# Side-chain changes in a minibinder against a RES domain-containing protein

The target was a RES domain-containing protein.

Target sequence: MKVYRLSKTQYAEDLKGTGAKLFGGRWNHIDSPCIYTASSRALCVLEYAVNSHIDFIPRALSMCVFEIDESQVFTVNEKDLPGNWRNTPAPKATKDFGTNLLTLQKGILKIPSIIIPQEYNFIINPLAKQPCFKLLETTDFVFDLRIKENASTQ

Starting binder sequence: MTILEIIETDPSKSKTLEELYAGYDDAFDSGMSPEEIEEAAKIQLKRLGLGDEYYEQIIEESKKQ

Predicted complex (target, then binder):
Amino acid sequence: MKVYRLSKTQYAEDLKGTGAKLFGGRWNHIDSPCIYTASSRALCVLEYAVNSHIDFIPRALSMCVFEIDESQVFTVNEKDLPGNWRNTPAPKATKDFGTNLLTLQKGILKIPSIIIPQEYNFIINPLAKQPCFKLLETTDFVFDLRIKENASTQ
Amino acid sequence: MTILEIIETDPSKSKTLEELYAGYDDAFDSGMSPEEIEEAAKIQLKRLGLGDEYYEQIIEESKKQ
């Protein structure tokens, strides 16, 4: 199945999860590499917009399309998530939860989006011993700044 | 001294600084707030023996791309 990620064009072909390794994420601690993707291009763009500051949106973005192995998808139901899983900033509990699953060699985590919980993020483990993903294509993406227009005035 | 000058002259720091400066924007895709990204960047600078004052250079270098 296909999943999607916006990335700075310069780094669009990083398959090692370097950003998440260096900075952490909602579902991983620093030092636990993974690749955050979304179930659709639209969700991917929405989540990028929510998390980005308008002044820091890169000039050159790429839409990255990954093929993932559905047999290696571990589905996480909302009922099994930490109760504070939608908090901002990301709580330690969600970082602990996701890092534990990656350490247990889950290939791909399917987790509800905190923005649209009926849709999903797919968190790819680049350290999974069984290959579970590949980059299919990257295409130039022009971020429409009207998505974030006036957000900085709120 | 700038981060670019450190990368050019100190091989022991250069790869991590390049990855840090390159990966700054990717952290927004991982659901991190600006405050969390700053804290994480400062952790990585400290691991390299660099002070918090280099954080502003990471932002500036990330904007040039």
């Amino acid at each position: 199945m296909k999943v999607y990620r916006l990335s700075k064009t310069q780094y669009a072909e990083d398959l090692k999860g370097t950003g998440a390794k260096l900075f952490g994420g909602r579902w991983n601690h620093i030092d636990s590499p993974c690749i955050y993707t979304a179930s659709s291009r639209a969700l991917c763009v929405l989540e990028y917009a929510v998390n980005s500051h308008i002044d820091f949106i890169p000039r050159a973005l790429s839409m990255c399309v990954f093929e993932i192995d559905e047999s290696q998808v571990f589905t996480v139901n909302e009922k099994d998530l930490p109760g504070n899983w939608r908090n901002t900033p990301a709580p330690k509990a969600t970082k602990d939860f996701g890092t534990n699953l990656l350490t247990l060699q889950k290939g791909i985590l399917k987790i509800p989006s905190i923005i649209i919980p009926q849709e999903y993020n797919f968190i790819i483990n680049p350290l999974a011993k069984q290959p579970c993903f590949k980059l299919l294509e990257t295409t130039d993406f022009v971020f429409d700044l009207r998505i974030k227009e006036n957000a900085s005035t709120q | 001294m700038t981060i670019l000058e450190i990368i050019e002259t100190d091989p022991s720091k250069s790869k991590t600084l390049e990855e840090l400066y390159a990966g700054y924007d990717d952290a927004f895709d991982s659901g991190m707030s600006p405050e969390e990204i700053e804290e994480a960047a400062k952790i990585q600078l400290k691991r390299l023996g660099l002070g918090d004052e280099y954080y502003e250079q990471i932002i500036e270098e990330s904007k040039k791309q």

All structures and effects described here came from computational prediction, not measurement, and real binding may differ.

## Around target Leu22, Phe23 and Lys8

Ala27Asp + Gln44Ile was predicted to bind far worse than the starting design, which served as the reference. Binder Ala27 in helix 2 had rested against target Phe23, while Gln44 in helix 3 had touched target Leu22 and hydrogen-bonded to its backbone. The mutant could not be placed reliably. A charge beside an aromatic ring or the lost hydrogen bond could have been responsible.

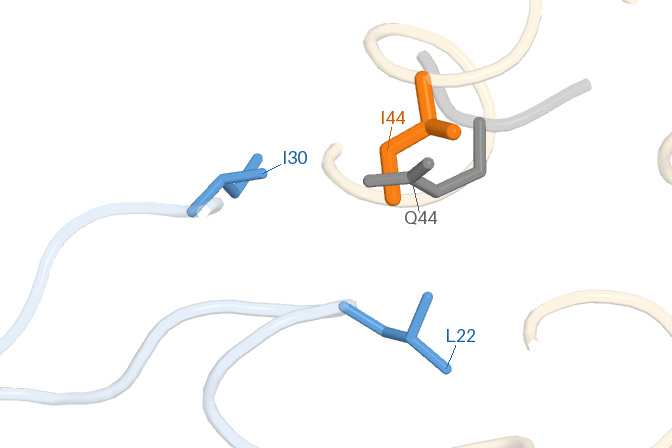
Gln44Ile near target Leu22 and Ile30, with the old side chain gray, the new one orange and target residues blue. Each close-up shows one of several predicted models, with close polar atoms joined by dashes; only those that persist from model to model count as bonds in the text.

Leu20Ile + Tyr24Phe left predicted affinity about the same, and the reference stayed. In helix 2, Ile20 only grazed target Phe23, against which leucine had packed. Binder Phe24 kept its contact with that ring, suggesting that the tyrosine hydroxyl was dispensable.

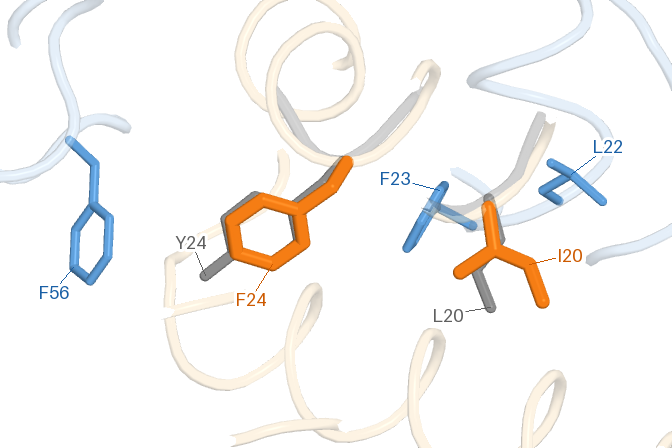
Leu20Ile + Tyr24Phe with target Leu22, Phe23 and Phe56.

With Gln44Ile + Gln65Asn, predicted affinity fell sharply. Binder Gln65, at the chain's end, had lain against target Lys8, but the mutant's contacts were too uncertain to read. Gln44Ile had now appeared in two large losses, casting suspicion on the missing hydrogen bond to target Leu22, although neither mutant isolated it.

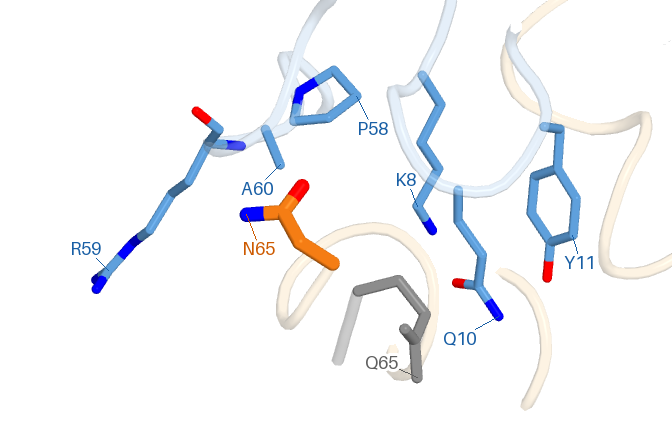
Gln65Asn near target Lys8, Gln10 and Arg59.

Glu19Leu + Asp25Leu came out level with the reference and was not kept. In helix 2, Leu19 touched target Thr18 as glutamate had. Leu25 gave up the salt bridge to target Lys8 but lay against that lysine and Pro58, so nonpolar contact may have compensated.

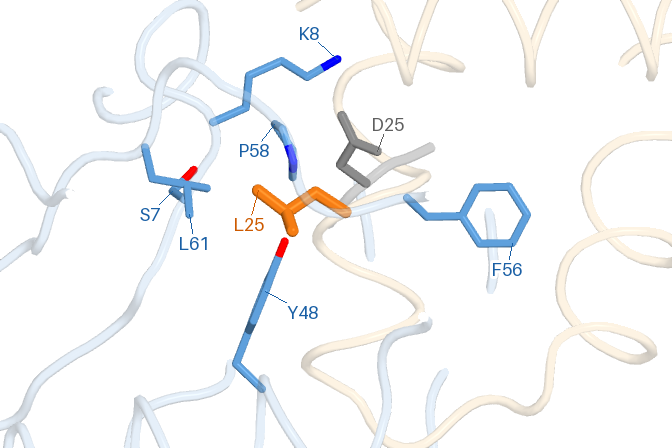
Asp25Leu with target Lys8, Tyr48, Phe56 and Pro58.

## Across binder helices 2 and 3

Ala22Ile + Ala40Tyr came out behind in the prediction. Binder Ala22 in helix 2 had sat against target Tyr11, and Ala40 in helix 3 against target Phe23. No dependable arrangement emerged for the mutant, perhaps because one or both sites lacked room for a larger side chain.

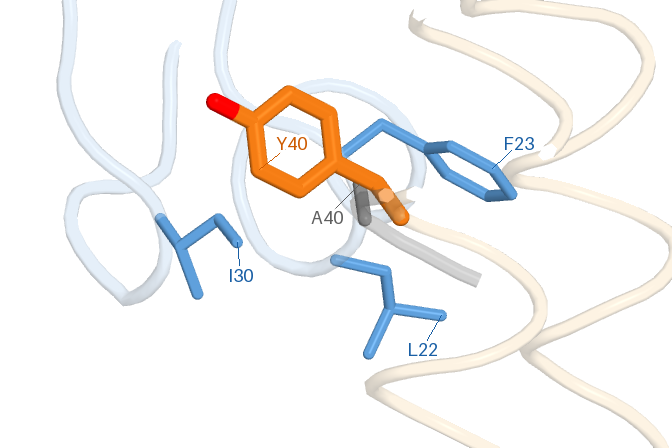
Ala40Tyr with target Leu22, Phe23 and Ile30.

Tyr24Leu + Glu36Asp made little difference to predicted binding and was set aside. Binder Leu24 still reached target Phe23, so an aromatic ring seemed unnecessary there. The shorter Asp36 in helix 3 kept its negative charge but only brushed target Pro89, on which glutamate had rested.

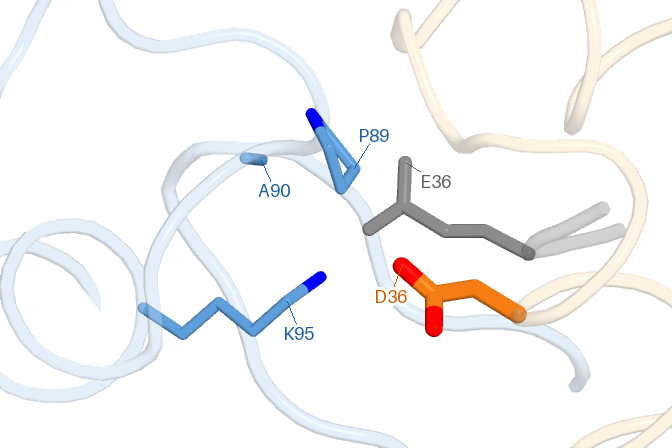
Glu36Asp near target Pro89, Ala90 and Lys95.

After Glu36Tyr + Arg47Val, the modelled interface deteriorated greatly. Helix 3 lost both the glutamate beside target Pro89 and the arginine that formed a salt bridge with target Asp31. Valine cannot pair with a charge, but without a trustworthy complex the loss could not be divided between the changes.

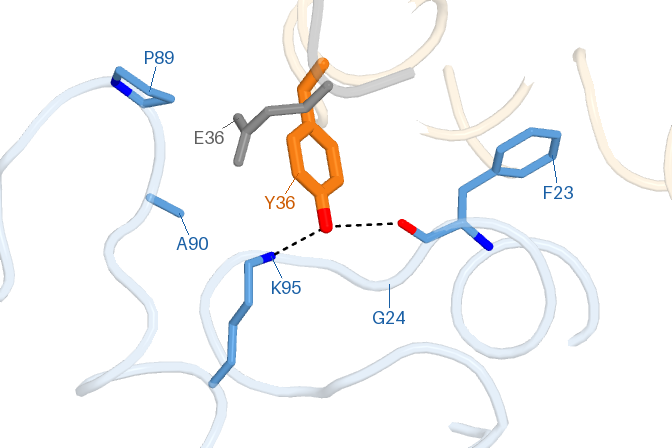
Glu36Tyr with target Phe23, Pro89 and Lys95.

## Helix 2 and the following loop

Glu19Gln + Asp29Ser raised predicted affinity greatly and became the reference. Binder Gln19 stayed against target Thr18 and added a backbone hydrogen bond with Tyr11. Asp29 had touched target Arg5 and Tyr48, forming a salt bridge with the arginine; Ser29 instead hydrogen-bonded to the backbone of target Leu6. Binder Tyr24 and Phe28 also gained contact with target Phe56. The smaller serine may have let the helix settle differently, though neither change was tested alone.

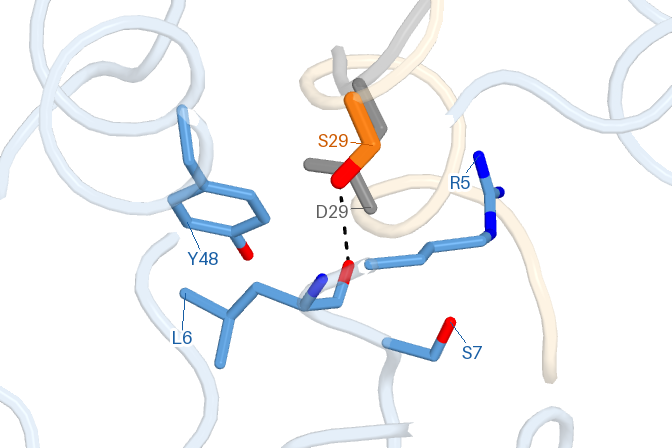
Asp29Ser with target Arg5, Leu6, Ser7 and Tyr48.

Ser30Leu + Met32Asn was predicted to bind far better and was carried forward. Binder Leu30 preserved the backbone-to-backbone hydrogen bond with target Arg26 and the contact with target Tyr36, while also reaching Ala20. In the binder loop, Met32 had lain over target Gly24 and Gly25, whereas Asn32 hydrogen-bonded to the Gly24 backbone. Fuller nonpolar packing, a polar partner for the glycine, or both apparently outweighed losses elsewhere, including binder Asp26's salt bridge with target Arg5.

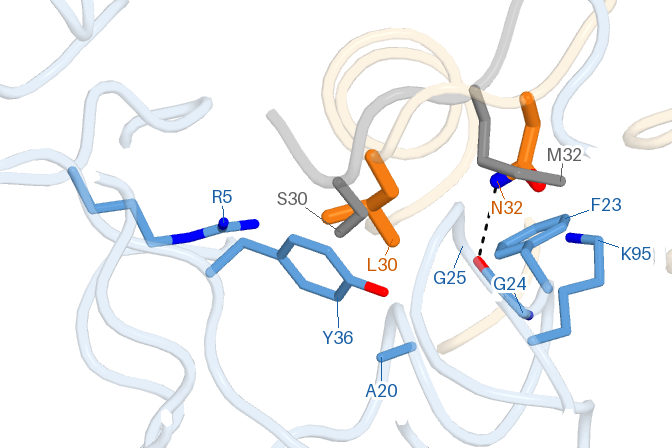
Ser30Leu + Met32Asn with target Ala20, Gly24, Gly25 and Tyr36.

Asp25Ser roughly matched this new reference in the prediction and was not adopted. The serine still touched target Pro58 but lost the salt bridge to Lys8. As with leucine earlier, the charge at binder position 25 appeared to matter little.

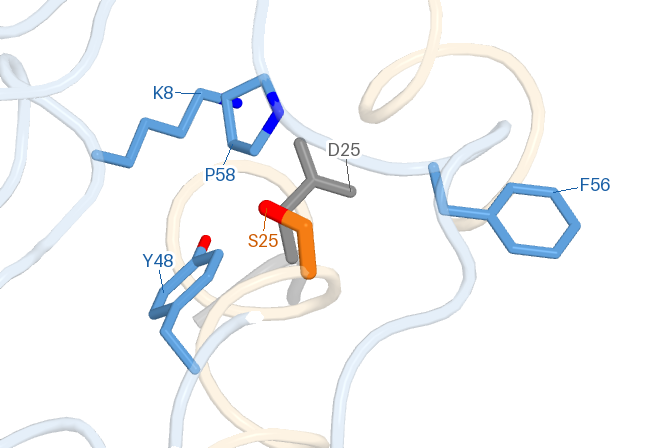
Asp25Ser near target Lys8 and Pro58.

## The binder's tail and positions 34 and 19

With Pro34Val + Gln65Met, predicted affinity held steady and the reference remained. Neither residue at position 34 in helix 3 made lasting contact with the target. Binder Met65 settled against target Gln10, which glutamine had only skimmed, to no evident benefit.

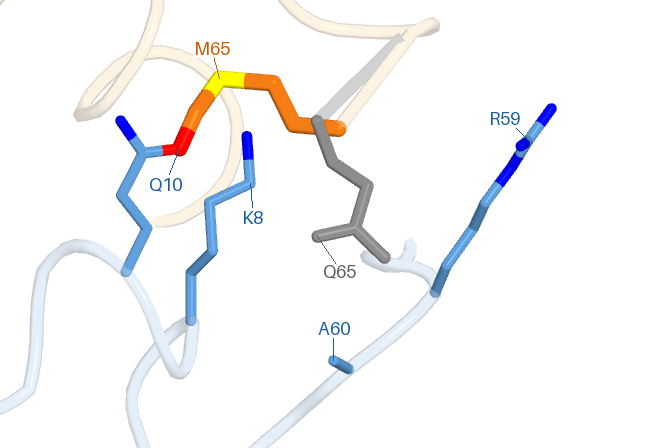
Gln65Met with target Lys8, Gln10 and Arg59.

Gln19Ser was predicted to bind about as well as the reference, without replacing it. Glutamine had packed against target Thr18, while serine scarcely reached Tyr11, Thr18 or Leu22. This suggested that the glutamine side chain had contributed little.

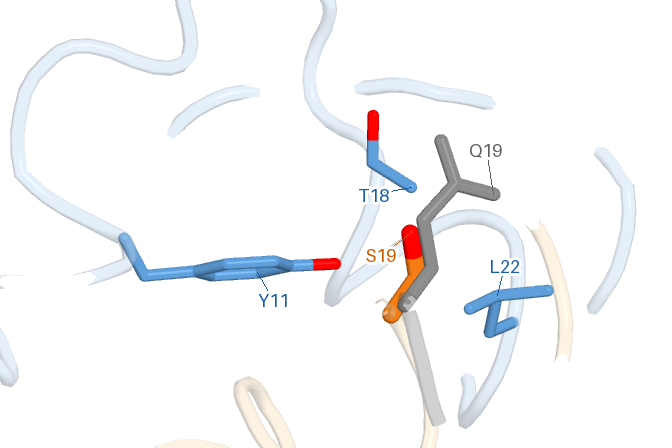
Gln19Ser near target Tyr11, Thr18 and Leu22.

## Facing target Phe23, Asp31 and Tyr36

Ala27Lys + Arg47Gly came out far behind in the prediction. Neither new residue held a stable contact, so the binder lost Ala27's packing against target Phe23 and Arg47's salt bridge with target Asp31. Lysine probably suited the aromatic surface poorly, and glycine may also have loosened helix 3.

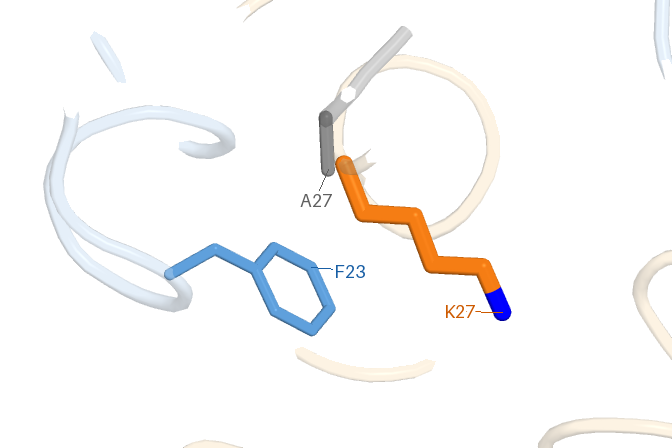
Ala27Lys beside target Phe23.

Arg47Ile lowered predicted affinity. Isoleucine found no lasting partner on the target to replace the salt bridge with Asp31. This single change isolated position 47 and suggested that the charge pair mattered.

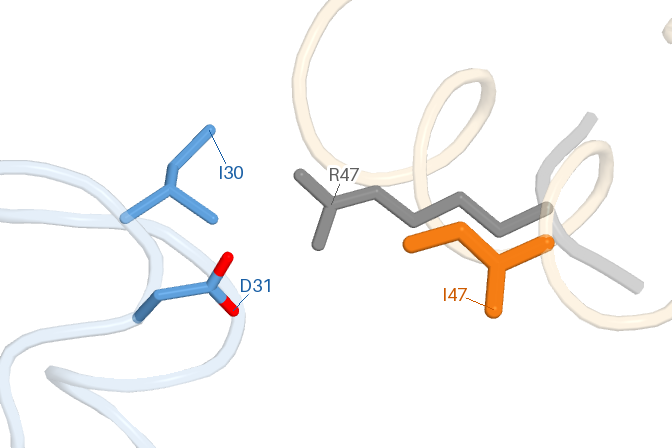
Arg47Ile with target Ile30 and Asp31.

Leu30Lys + Arg47Gly made the modelled interface deteriorate sharply. Binder Lys30 retained leucine's contacts with target Ala20, Tyr36 and Arg26, while Gly47 again lost Asp31. The drop exceeded that of Arg47Ile, possibly reflecting glycine's flexibility or the cost of burying a lysine.

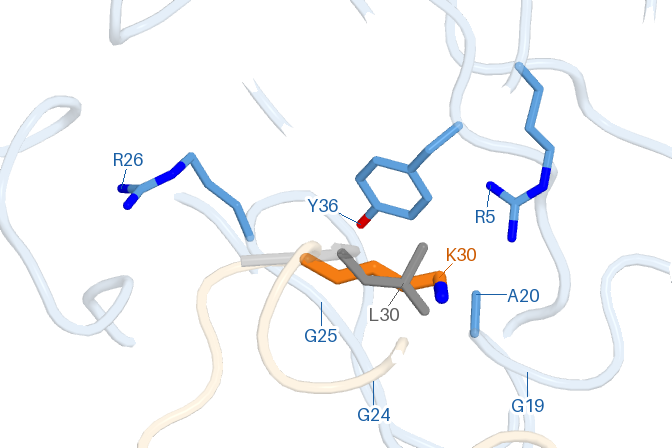
Leu30Lys with target Arg5, Ala20, Arg26 and Tyr36.

## Near target Tyr11, Thr18 and Lys95

For Gln19Leu + Glu36Trp, predicted affinity fell steeply. Binder Leu19 kept target Thr18 and added Tyr11. Glu36, which in this reference formed a salt bridge with target Lys95, gave way to a tryptophan that touched target Ile30 and hydrogen-bonded to the Phe23 backbone. Since Leu19 had been tolerated in an earlier pair, lost charge or added bulk at position 36 was the likelier cause.

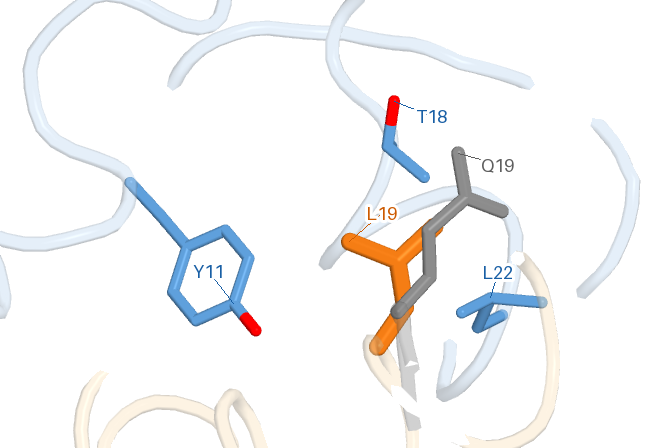
Gln19Leu with target Tyr11, Thr18 and Leu22.

Gln19Tyr improved the modelled interface and became the reference. Where glutamine had rested only on target Thr18, tyrosine spread across Tyr11, Thr18, Gly19, Leu22 and Phe23 and hydrogen-bonded to the backbone of target Gly19. Its broad ring and polar tip probably filled a patch that smaller residues could not span. Elsewhere, binder Thr16 gained contact with target Leu22, and binder Asp25 traded its salt bridge with Lys8 for a hydrogen bond to target Tyr48.

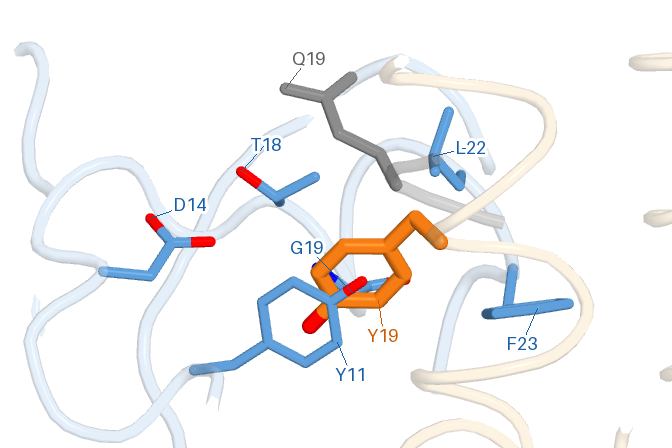
Gln19Tyr with target Tyr11, Thr18, Gly19, Leu22 and Phe23.

## The whole interface

The best design overall carried Glu19Tyr + Asp29Ser + Ser30Leu + Met32Asn. It was predicted to bind far better than the start, with a confidently modelled interface.

Final binder sequence: MTILEIIETDPSKSKTLEYLYAGYDDAFSLGNSPEEIEEAAKIQLKRLGLGDEYYEQIIEESKKQ

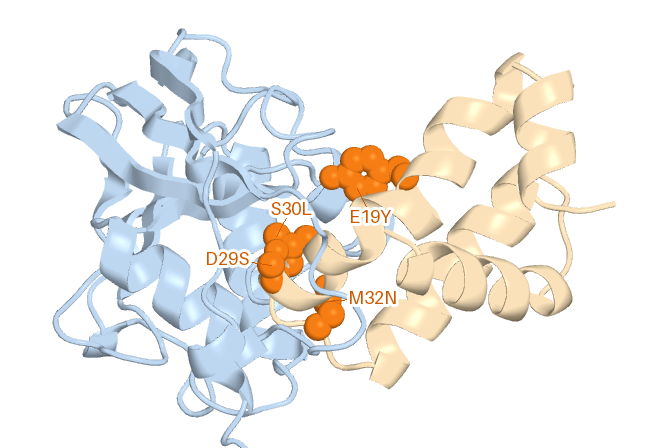
The final complex, with the target pale blue, the binder pale orange and side chains that differ from the start as orange spheres.

The predictions favored a binder whose helix 2 carried most of the interface, with tyrosine at position 19 spanning the patch from target Tyr11 to Phe23. They also favored a small polar serine at 29, a nonpolar leucine at 30 against target Ala20 and Tyr36, and asparagine at 32 bonding to the target backbone, although these three were introduced only in paired changes.

On helix 3, the clearest preference was for arginine at 47, opposite target Asp31. Paired changes also pointed to an acidic residue at 36 near target Lys95 and a hydrogen-bonding glutamine at 44. Mutants that removed these groups, put a charge at binder position 27 or 30, or enlarged Ala22 and Ala40 together were disfavored. Binder positions 20, 24, 25, 34 and 65 tolerated at least one substitution each, with no predicted gain.